# Reading a nanobody interface through its mutants

The surface this nanobody covers is formed by a helix, a neighbouring strand and proline-rich loops, with exposed nonpolar side chains lying among acidic ones. It belongs to a thiamine-binding protein domain-containing protein from Actinomycetota.

Target: MPGHNRDELTAELKITPSPRAEQPPQAQVEAVMRAAGEAGPAAHEAGPDSVVLSGGREEVLDAARRVTEAALDAGAKTVEVRVEAQEESGRFGEAGGRRGSP

Starting nanobody: QVQLVESGGGSVQAGGSLRLSCAASGVIDRILVMGWFRQAPGKQREFVAAIYIGSGTTYYADSVKGRFTITRDNAKNTMYLQMDSLKPEDTAVYYCNALVRLARLGTETYWGQGTQVTVSS

Backbone model:
Amino acid sequence: MPGHNRDELTAELKITPSPRAEQPPQAQVEAVMRAAGEAGPAAHEAGPDSVVLSGGREEVLDAARRVTEAALDAGAKTVEVRVEAQEESGRFGEAGGRRGSP
Amino acid sequence: QVQLVESGGGSVQAGGSLRLSCAASGVIDRILVMGWFRQAPGKQREFVAAIYIGSGTTYYADSVKGRFTITRDNAKNTMYLQMDSLKPEDTAVYYCNALVRLARLGTETYWGQGTQVTVSS
Repeated sequence: MPGHNRDELTAELKITPSPRAEQPPQAQVEAVMRAAGEAGPAAHEAGPDSVVLSGGREEVLDAARRVTEAALDAGAKTVEVRVEAQEESGRFGEAGGRRGSP
Repeated sequence: QVQLVESGGGSVQAGGSLRLSCAASGVIDRILVMGWFRQAPGKQREFVAAIYIGSGTTYYADSVKGRFTITRDNAKNTMYLQMDSLKPEDTAVYYCNALVRLARLGTETYWGQGTQVTVSS
């Protein structure tokens, strides 16, 4: 029985801070990092100006919205969001994906 | 823990140039952004310039755009601020600043001790 239609997504959010905002670029980046860390899906940095969120479709899209809002509220000039559907690991038995230590 | 040491400040006549340096040491592989702020006597500290470490993208306050240039030497972990066409209103203590990523996307800000820039008419 196909019990789940798990759509796993990654979303990469790249911000461009504004030097004209009330907060300096450092604070704009800090706001993005904090929001991503609080957003729920697994999150990791992809670079100093970007964060990658990974998880289920609803979780990732909702988190991407919240991180985008945090970036704009902090005064960022641009937020680029790239969403990719992950190729499933293809195997129904690979949920979780923990293979032990690399 | 990151330590930041500024140098290169001094006195110069209006229209002159100075280059500030900020050497970073300690756990520097997690620095996201470095930048410069300044504070004149009796005024609030204000943003001057910043550079993203990964992309090299630079940002400037409107008051210095076109006159100041921020760069970084990744091999030396040193950031520079080239200040050209200096004006008396650029007189301030200049502080180096670094935003550092901590585990789990936390961040922490470190400041240097400051270097004085004085521009006389």

All structures and binding outcomes here come from computation, not from experiment. Numbering is sequential along each chain and follows no antibody scheme. Mutations are always in the binder, and each mutant is made from, and compared with, the best design so far, called the working design.

## 1. Position 107

Where does T to Y at position 107 stand against the working design in predicted binding? Behind it. T107 in CDR3 rests against M33 on the target's helix. The mutant has no reliable pose, but tyrosine may be too bulky for this spot.

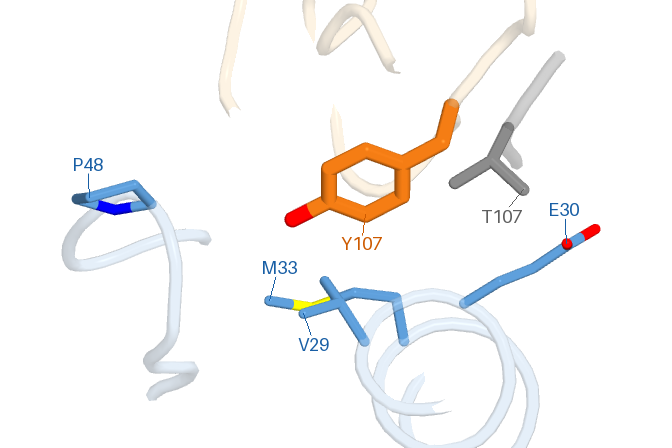
T to Y at position 107 near target E30 and M33, with the old side chain gray, the new one orange and target residues blue. Each close-up shows one of several predicted models, with close polar atoms joined by dashes; a bond that most other predictions lack is treated as absent in the text.

## 2. Positions 59 and 99

Do Y to S at position 59 and L to E at position 99 reduce predicted affinity? Yes, they do. Y59 in CDR2 lies against target P17, P19 and P25, while L99 in CDR3 meets target Q26, V29 and E30. The mutant's placement is uncertain. Losing the ring could hurt, as could bringing an acid near target E30.

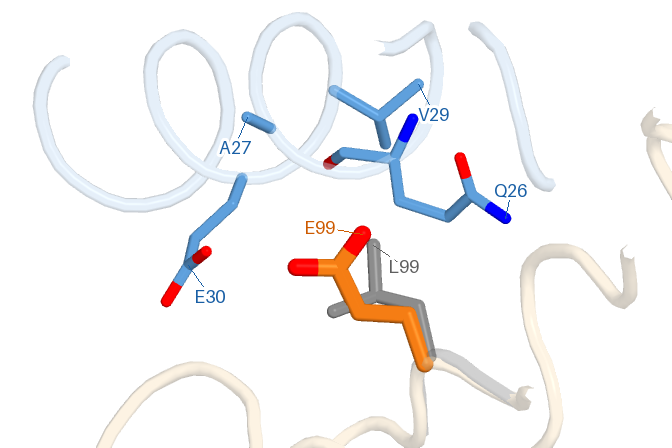
L to E at position 99, overlaid on the earlier pose, near target Q26, V29 and E30.

## 3. Positions 52 and 107

With Y to K at position 52 and T to F at position 107, is the predicted binder stronger or weaker? Weaker. Y52 in CDR2 contacts target P17, V29 and D49. No dependable pose emerges, and any attraction between lysine and target D49 seems insufficient to offset losing that ring or enlarging the neighbour of target M33.

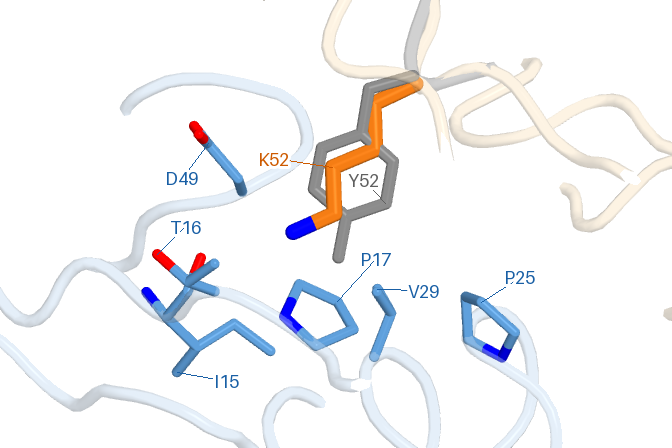
Y to K at position 52, overlaid on the earlier pose, near target P17, V29 and D49.

## 4. Position 105

Should we expect L to P at position 105 to improve binding? No, expect no meaningful change. L105 in CDR3 bridges the target's helix (M33, A36, G37) and strand (A43, E45). Those contacts do not explain why proline is tolerated, and the mutant's pose is unresolved. The working design keeps leucine.

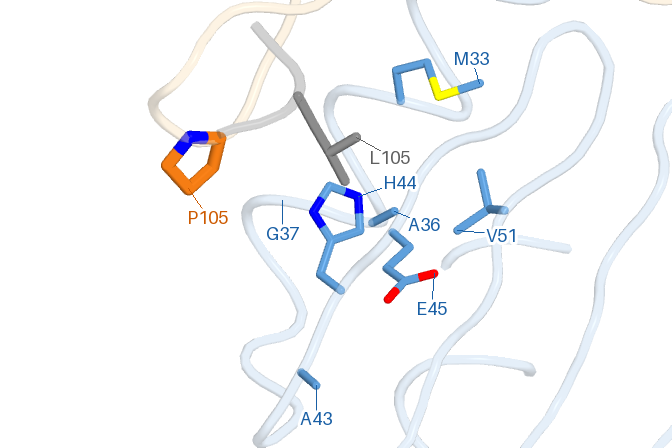
L to P at position 105 near target M33, A36, A43 and E45.

## 5. Position 59

Is modelled complex formation favoured or disfavoured by Y to N at position 59? Disfavoured. Aromatic faces pack well against proline rings, such as target P17, P19 and P25. Although the mutant cannot be placed with certainty, this lone mutation suggests that a small amide cannot replace that packing.

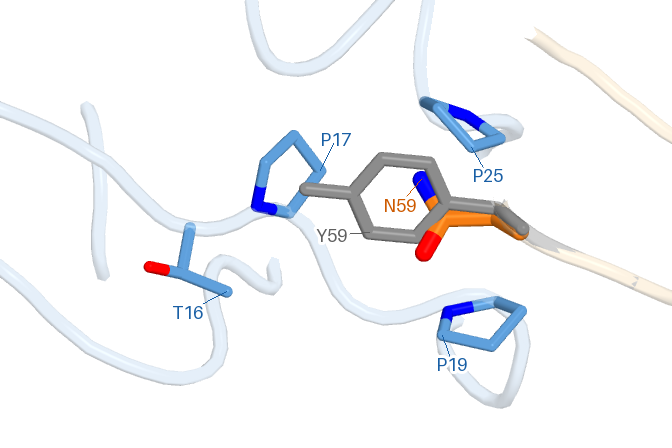
Y to N at position 59, overlaid on the earlier pose, near target P17, P19 and P25.

## 6. Positions 101 and 109

Do R to L at position 101 and T to D at position 109 impair predicted binding? No, they improve it, and both enter the working design. In CDR3, R101 gives up its salt bridge to target E45, while L101 packs against target M33 and E45. Binder R30 takes over the bridge, and binder T107 gains contact with target E30. This plausibly adds packing while preserving a charge pair. D109 brings a like charge near target E30, where T109 had no stable contact, so its contribution is unclear.

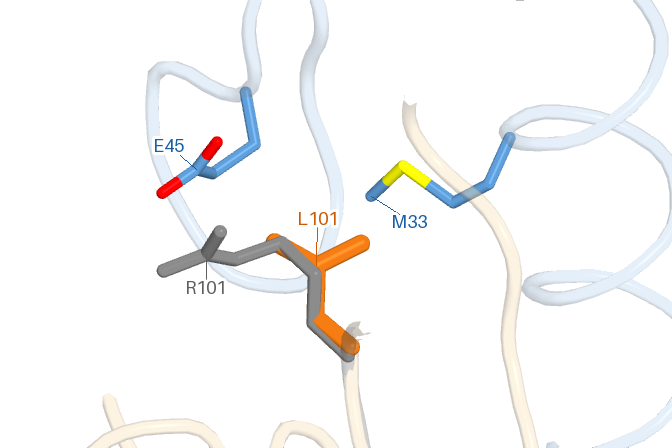
R to L at position 101 near target M33 and E45.

## 7. Positions 30 and 101

Where do R to K at position 30 and L to I at position 101 leave predicted binding? Behind the working design. In CDR1, K30 fails to maintain arginine's salt bridge with target E45. I101 keeps target M33 but also loses E45. Reach and shape seem to matter even when charge and hydrophobicity are conserved.

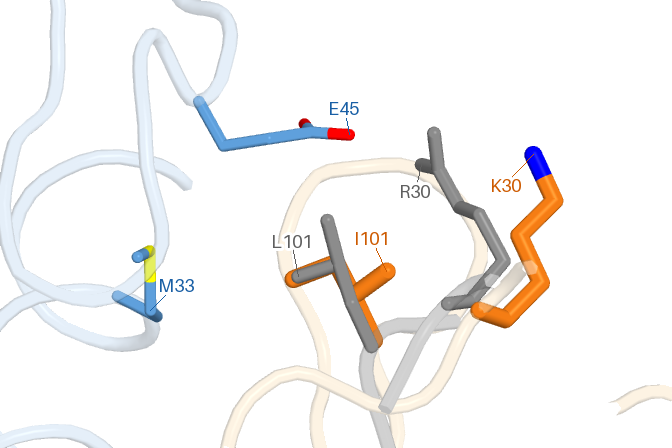
R to K at position 30 and L to I at position 101 near target M33 and E45.

## 8. Positions 52 and 104

Do Y to D at position 52 and R to T at position 104 reduce predicted affinity? Yes, greatly. R104 in CDR3 only grazes target G37, whereas Y52 contacts target P17, V29 and D49. Repulsion between the new aspartate and target D49 is a plausible cause, though there is no trustworthy pose to confirm it.

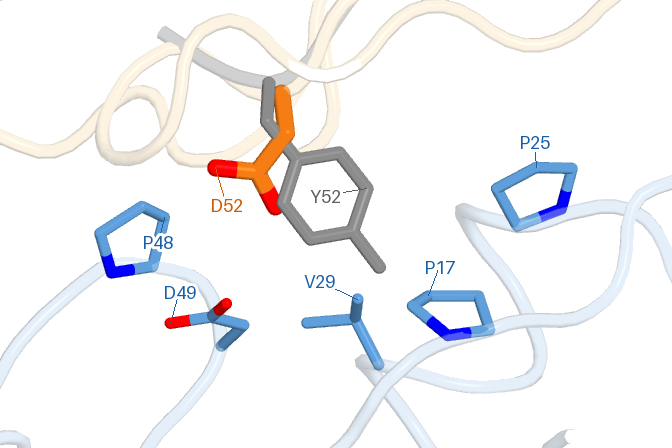
Y to D at position 52, overlaid on the earlier pose, near target P17, V29 and D49.

## 9. Positions 59 and 99

Do Y to H at position 59 and L to V at position 99 make a stronger or weaker predicted binder? A much weaker one, with no settled pose. Histidine offers the target's prolines a smaller, more polar ring, and valine may fall short of target Q26 and V29, which L99 reaches.

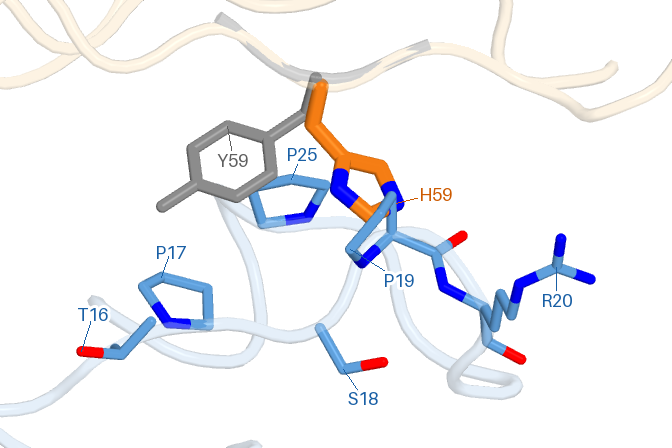
Y to H at position 59, overlaid on the earlier pose, near target P17, P19 and P25.

## 10. Positions 35 and 55

Should we expect improvement from G to V at position 35 and S to K at position 55? No, expect a steep decline. G35 in CDR1 just brushes target Q26, and S55 in CDR2 has no consistent contact. Valine might crowd target Q26 or disturb the nanobody's fold, but the mutant's pose is too uncertain to tell.

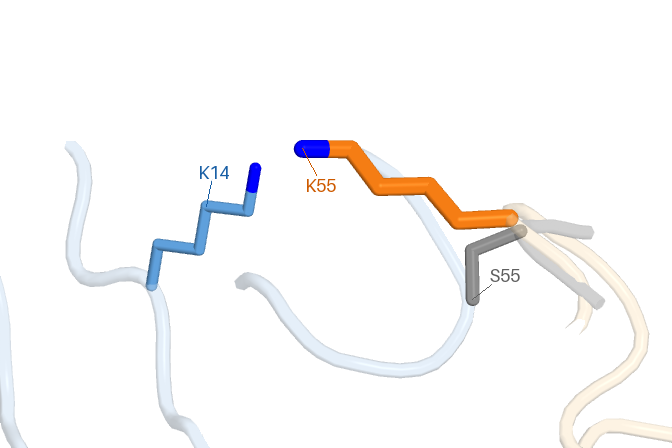
S to K at position 55, overlaid on the earlier pose, near target K14.

## 11. Position 33

Is modelled complex formation favoured or disfavoured by V to I at position 33? Favoured, and the mutation is carried forward. V33 in CDR1 touches target Q26, while isoleucine also reaches target V29. The extra carbon probably fills a small gap against the helix.

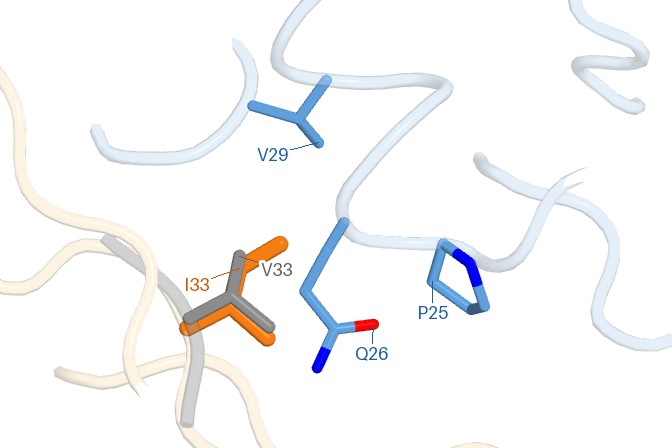
V to I at position 33 near target P25, Q26 and V29.

## 12. Positions 28 and 33

Do I to V at position 28 and I to V at position 33 impair predicted binding? Yes, severely. Position 33 loses target V29, and binder T107 loses a hydrogen bond it now makes to target E30. Position 28 in CDR1 has no lasting target contact with either side chain, so any effect there is presumably indirect.

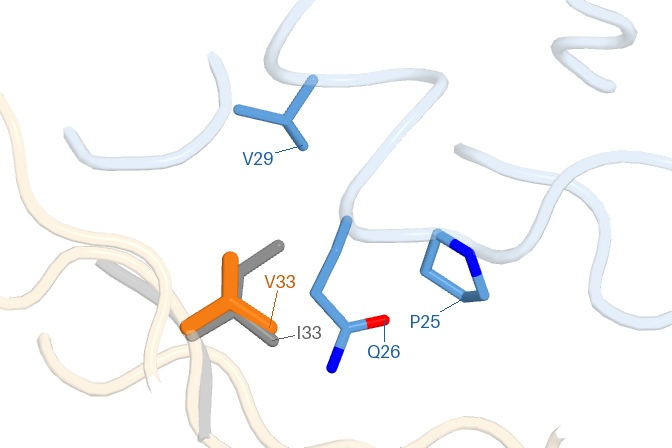
I to V at position 33 near target P25, Q26 and V29.

## 13. Positions 33 and 103

Where does a mutant with I to V at position 33 and A to P at position 103 stand in predicted binding? Behind the working design. Neither alanine nor proline at this CDR3 position engages the target steadily. Valine again loses target V29, consistent with the longer side chain fitting better.

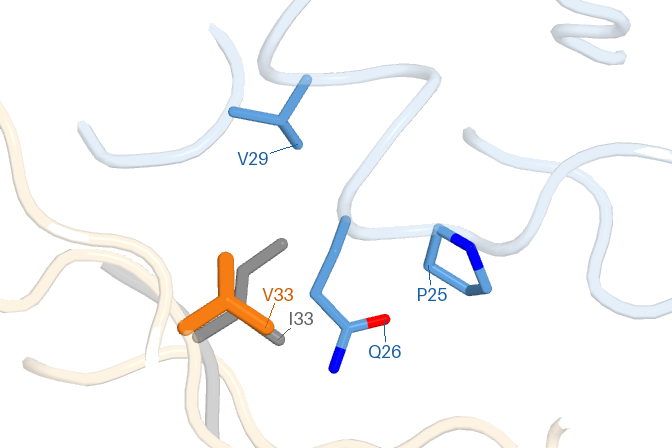
I to V at position 33 beside target P25, Q26 and V29.

## 14. Position 32

Does L to Y at position 32 reduce predicted affinity? Yes, sharply. L32 in CDR1 contacts target P48, and tyrosine adds target E45 and G47. Binder L99 gains target E30, but N97 in CDR3 loses its hydrogen bond to target Q26. The larger ring may unsettle the fit along the helix despite its added contacts.

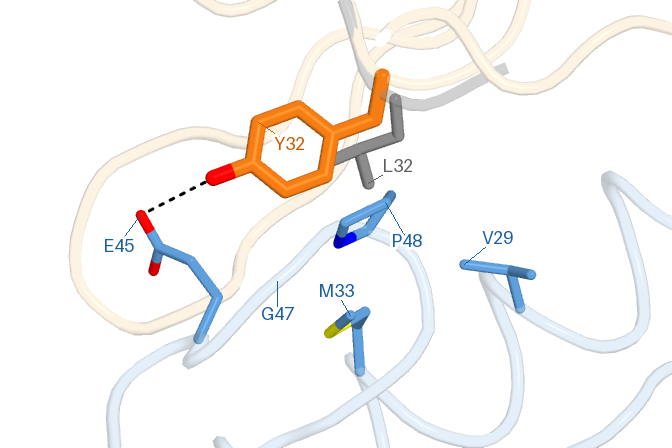
L to Y at position 32 near target E45, G47 and P48.

## 15. Positions 59 and 97

With Y to Q at position 59 and N to L at position 97, is the predicted binder stronger or weaker? Far weaker. The ring against the target's prolines is gone, and leucine's side chain cannot hydrogen-bond to target Q26. The binder adopts a different pose, with Q59 on target G93 and L97 on target F92, suggesting that it has lost anchorage at the original site.

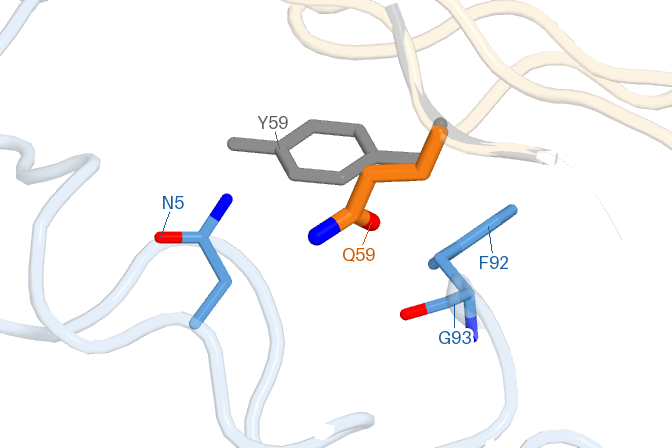
Y to Q at position 59, with the old binder overlaid on the new pose, near target F92 and G93.

## 16. Positions 50 and 109

Should we expect A to H at position 50 and D to Y at position 109 to help? No, expect a large decline. A50 in CDR2 lightly touches target Q26, and D109 sits near target E30. No firm pose is found. Crowding by either ring could outweigh any relief from removing the like charge.

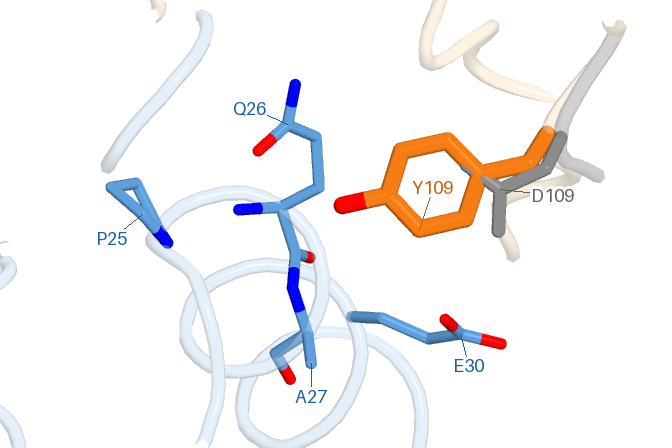
D to Y at position 109, overlaid on the earlier pose, near target Q26 and E30.

## 17. Positions 29 and 52

Is modelled complex formation favoured or disfavoured by D to S at position 29 and Y to L at position 52? Favoured, and both join the working design. Where Y52 met target P17, V29 and D49, leucine meets target P48 and D49, and binder L32 regains target M33. Position 29 in CDR1 has no persistent contact before or after. Closer nonpolar packing could help, as could shedding an acid, but the two effects cannot be separated.

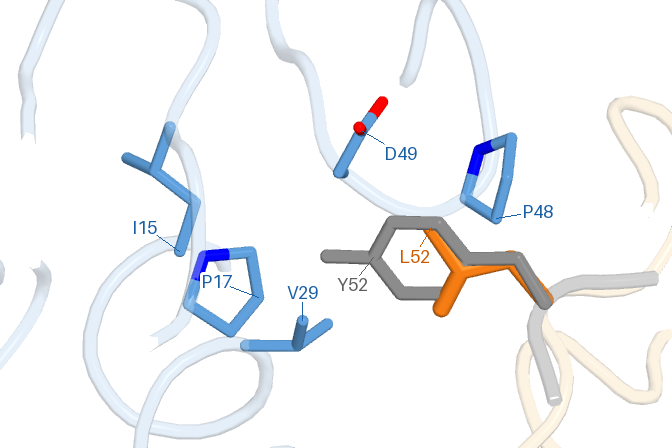
Y to L at position 52 near target P17, V29, P48 and D49.

## 18. Positions 30 and 32

Do R to F at position 30 and L to Y at position 32 impair predicted binding? Yes, heavily. F30 touches target E45 but cannot form arginine's salt bridge. Y32 trades target M33 and P48 for V29, D49, S50 and a hydrogen bond to the backbone of target I15. The pose shifts: binder A50 gains target P25, and binder L52 and Y59 make new contacts with target P17. However, L52 leaves target P48 and D49, and binder F47 leaves target P19. The new contacts apparently fail to compensate.

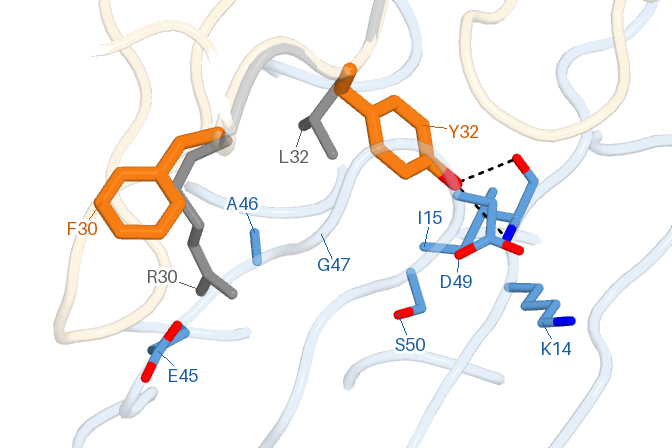
R to F at position 30 and L to Y at position 32, with the old binder overlaid on the new pose, near target I15, E45 and D49.

## What this target wants from a binder

The best design is mutant 17, predicted to bind far better than the starting nanobody and with a confidently modelled interface. It carries D to S at position 29, V to I at 33, Y to L at 52, R to L at 101 and T to D at 109.

Final nanobody: QVQLVESGGGSVQAGGSLRLSCAASGVISRILIMGWFRQAPGKQREFVAAILIGSGTTYYADSVKGRFTITRDNAKNTMYLQMDSLKPEDTAVYYCNALVLLARLGTEDYWGQGTQVTVSS

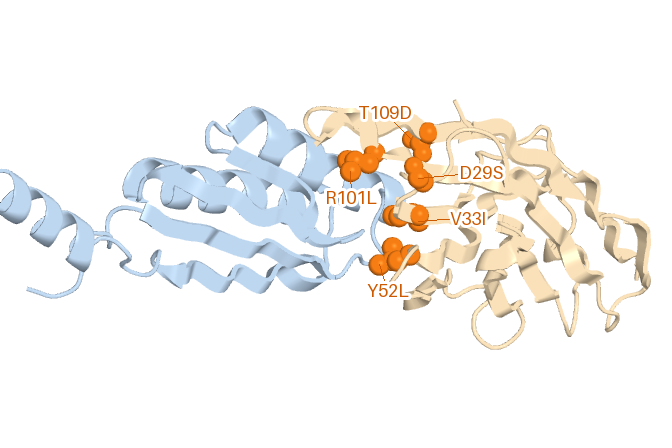
The whole final complex, with the target pale blue, the binder pale orange and side chains that differ from the start as orange spheres.

The predictions favor aromatic cover for the target's prolines P17, P19, P24 and P25, supplied by binder Y59 and framework residues F37 and F47. Along the helix and neighbouring loop they favor well-sized aliphatic side chains: binder I33 (finally against target P25 and Q26), L32, L52, L99 and L101. Binder L105 spans helix and strand, although proline there fares about equally.

Polar contacts complete the modelled interface. Binder R30 pairs with target E45, and framework D62 with target R20, while binder N97 and T107 hydrogen-bond to target Q26 and E30 respectively.

The predictions argue most directly against tyrosine at binder positions 32 and 107, asparagine at 59 and a return to valine at 33. Paired mutations also caution against charge at 52 or 99, replacing R30 or N97, and added bulk at 35 or 50.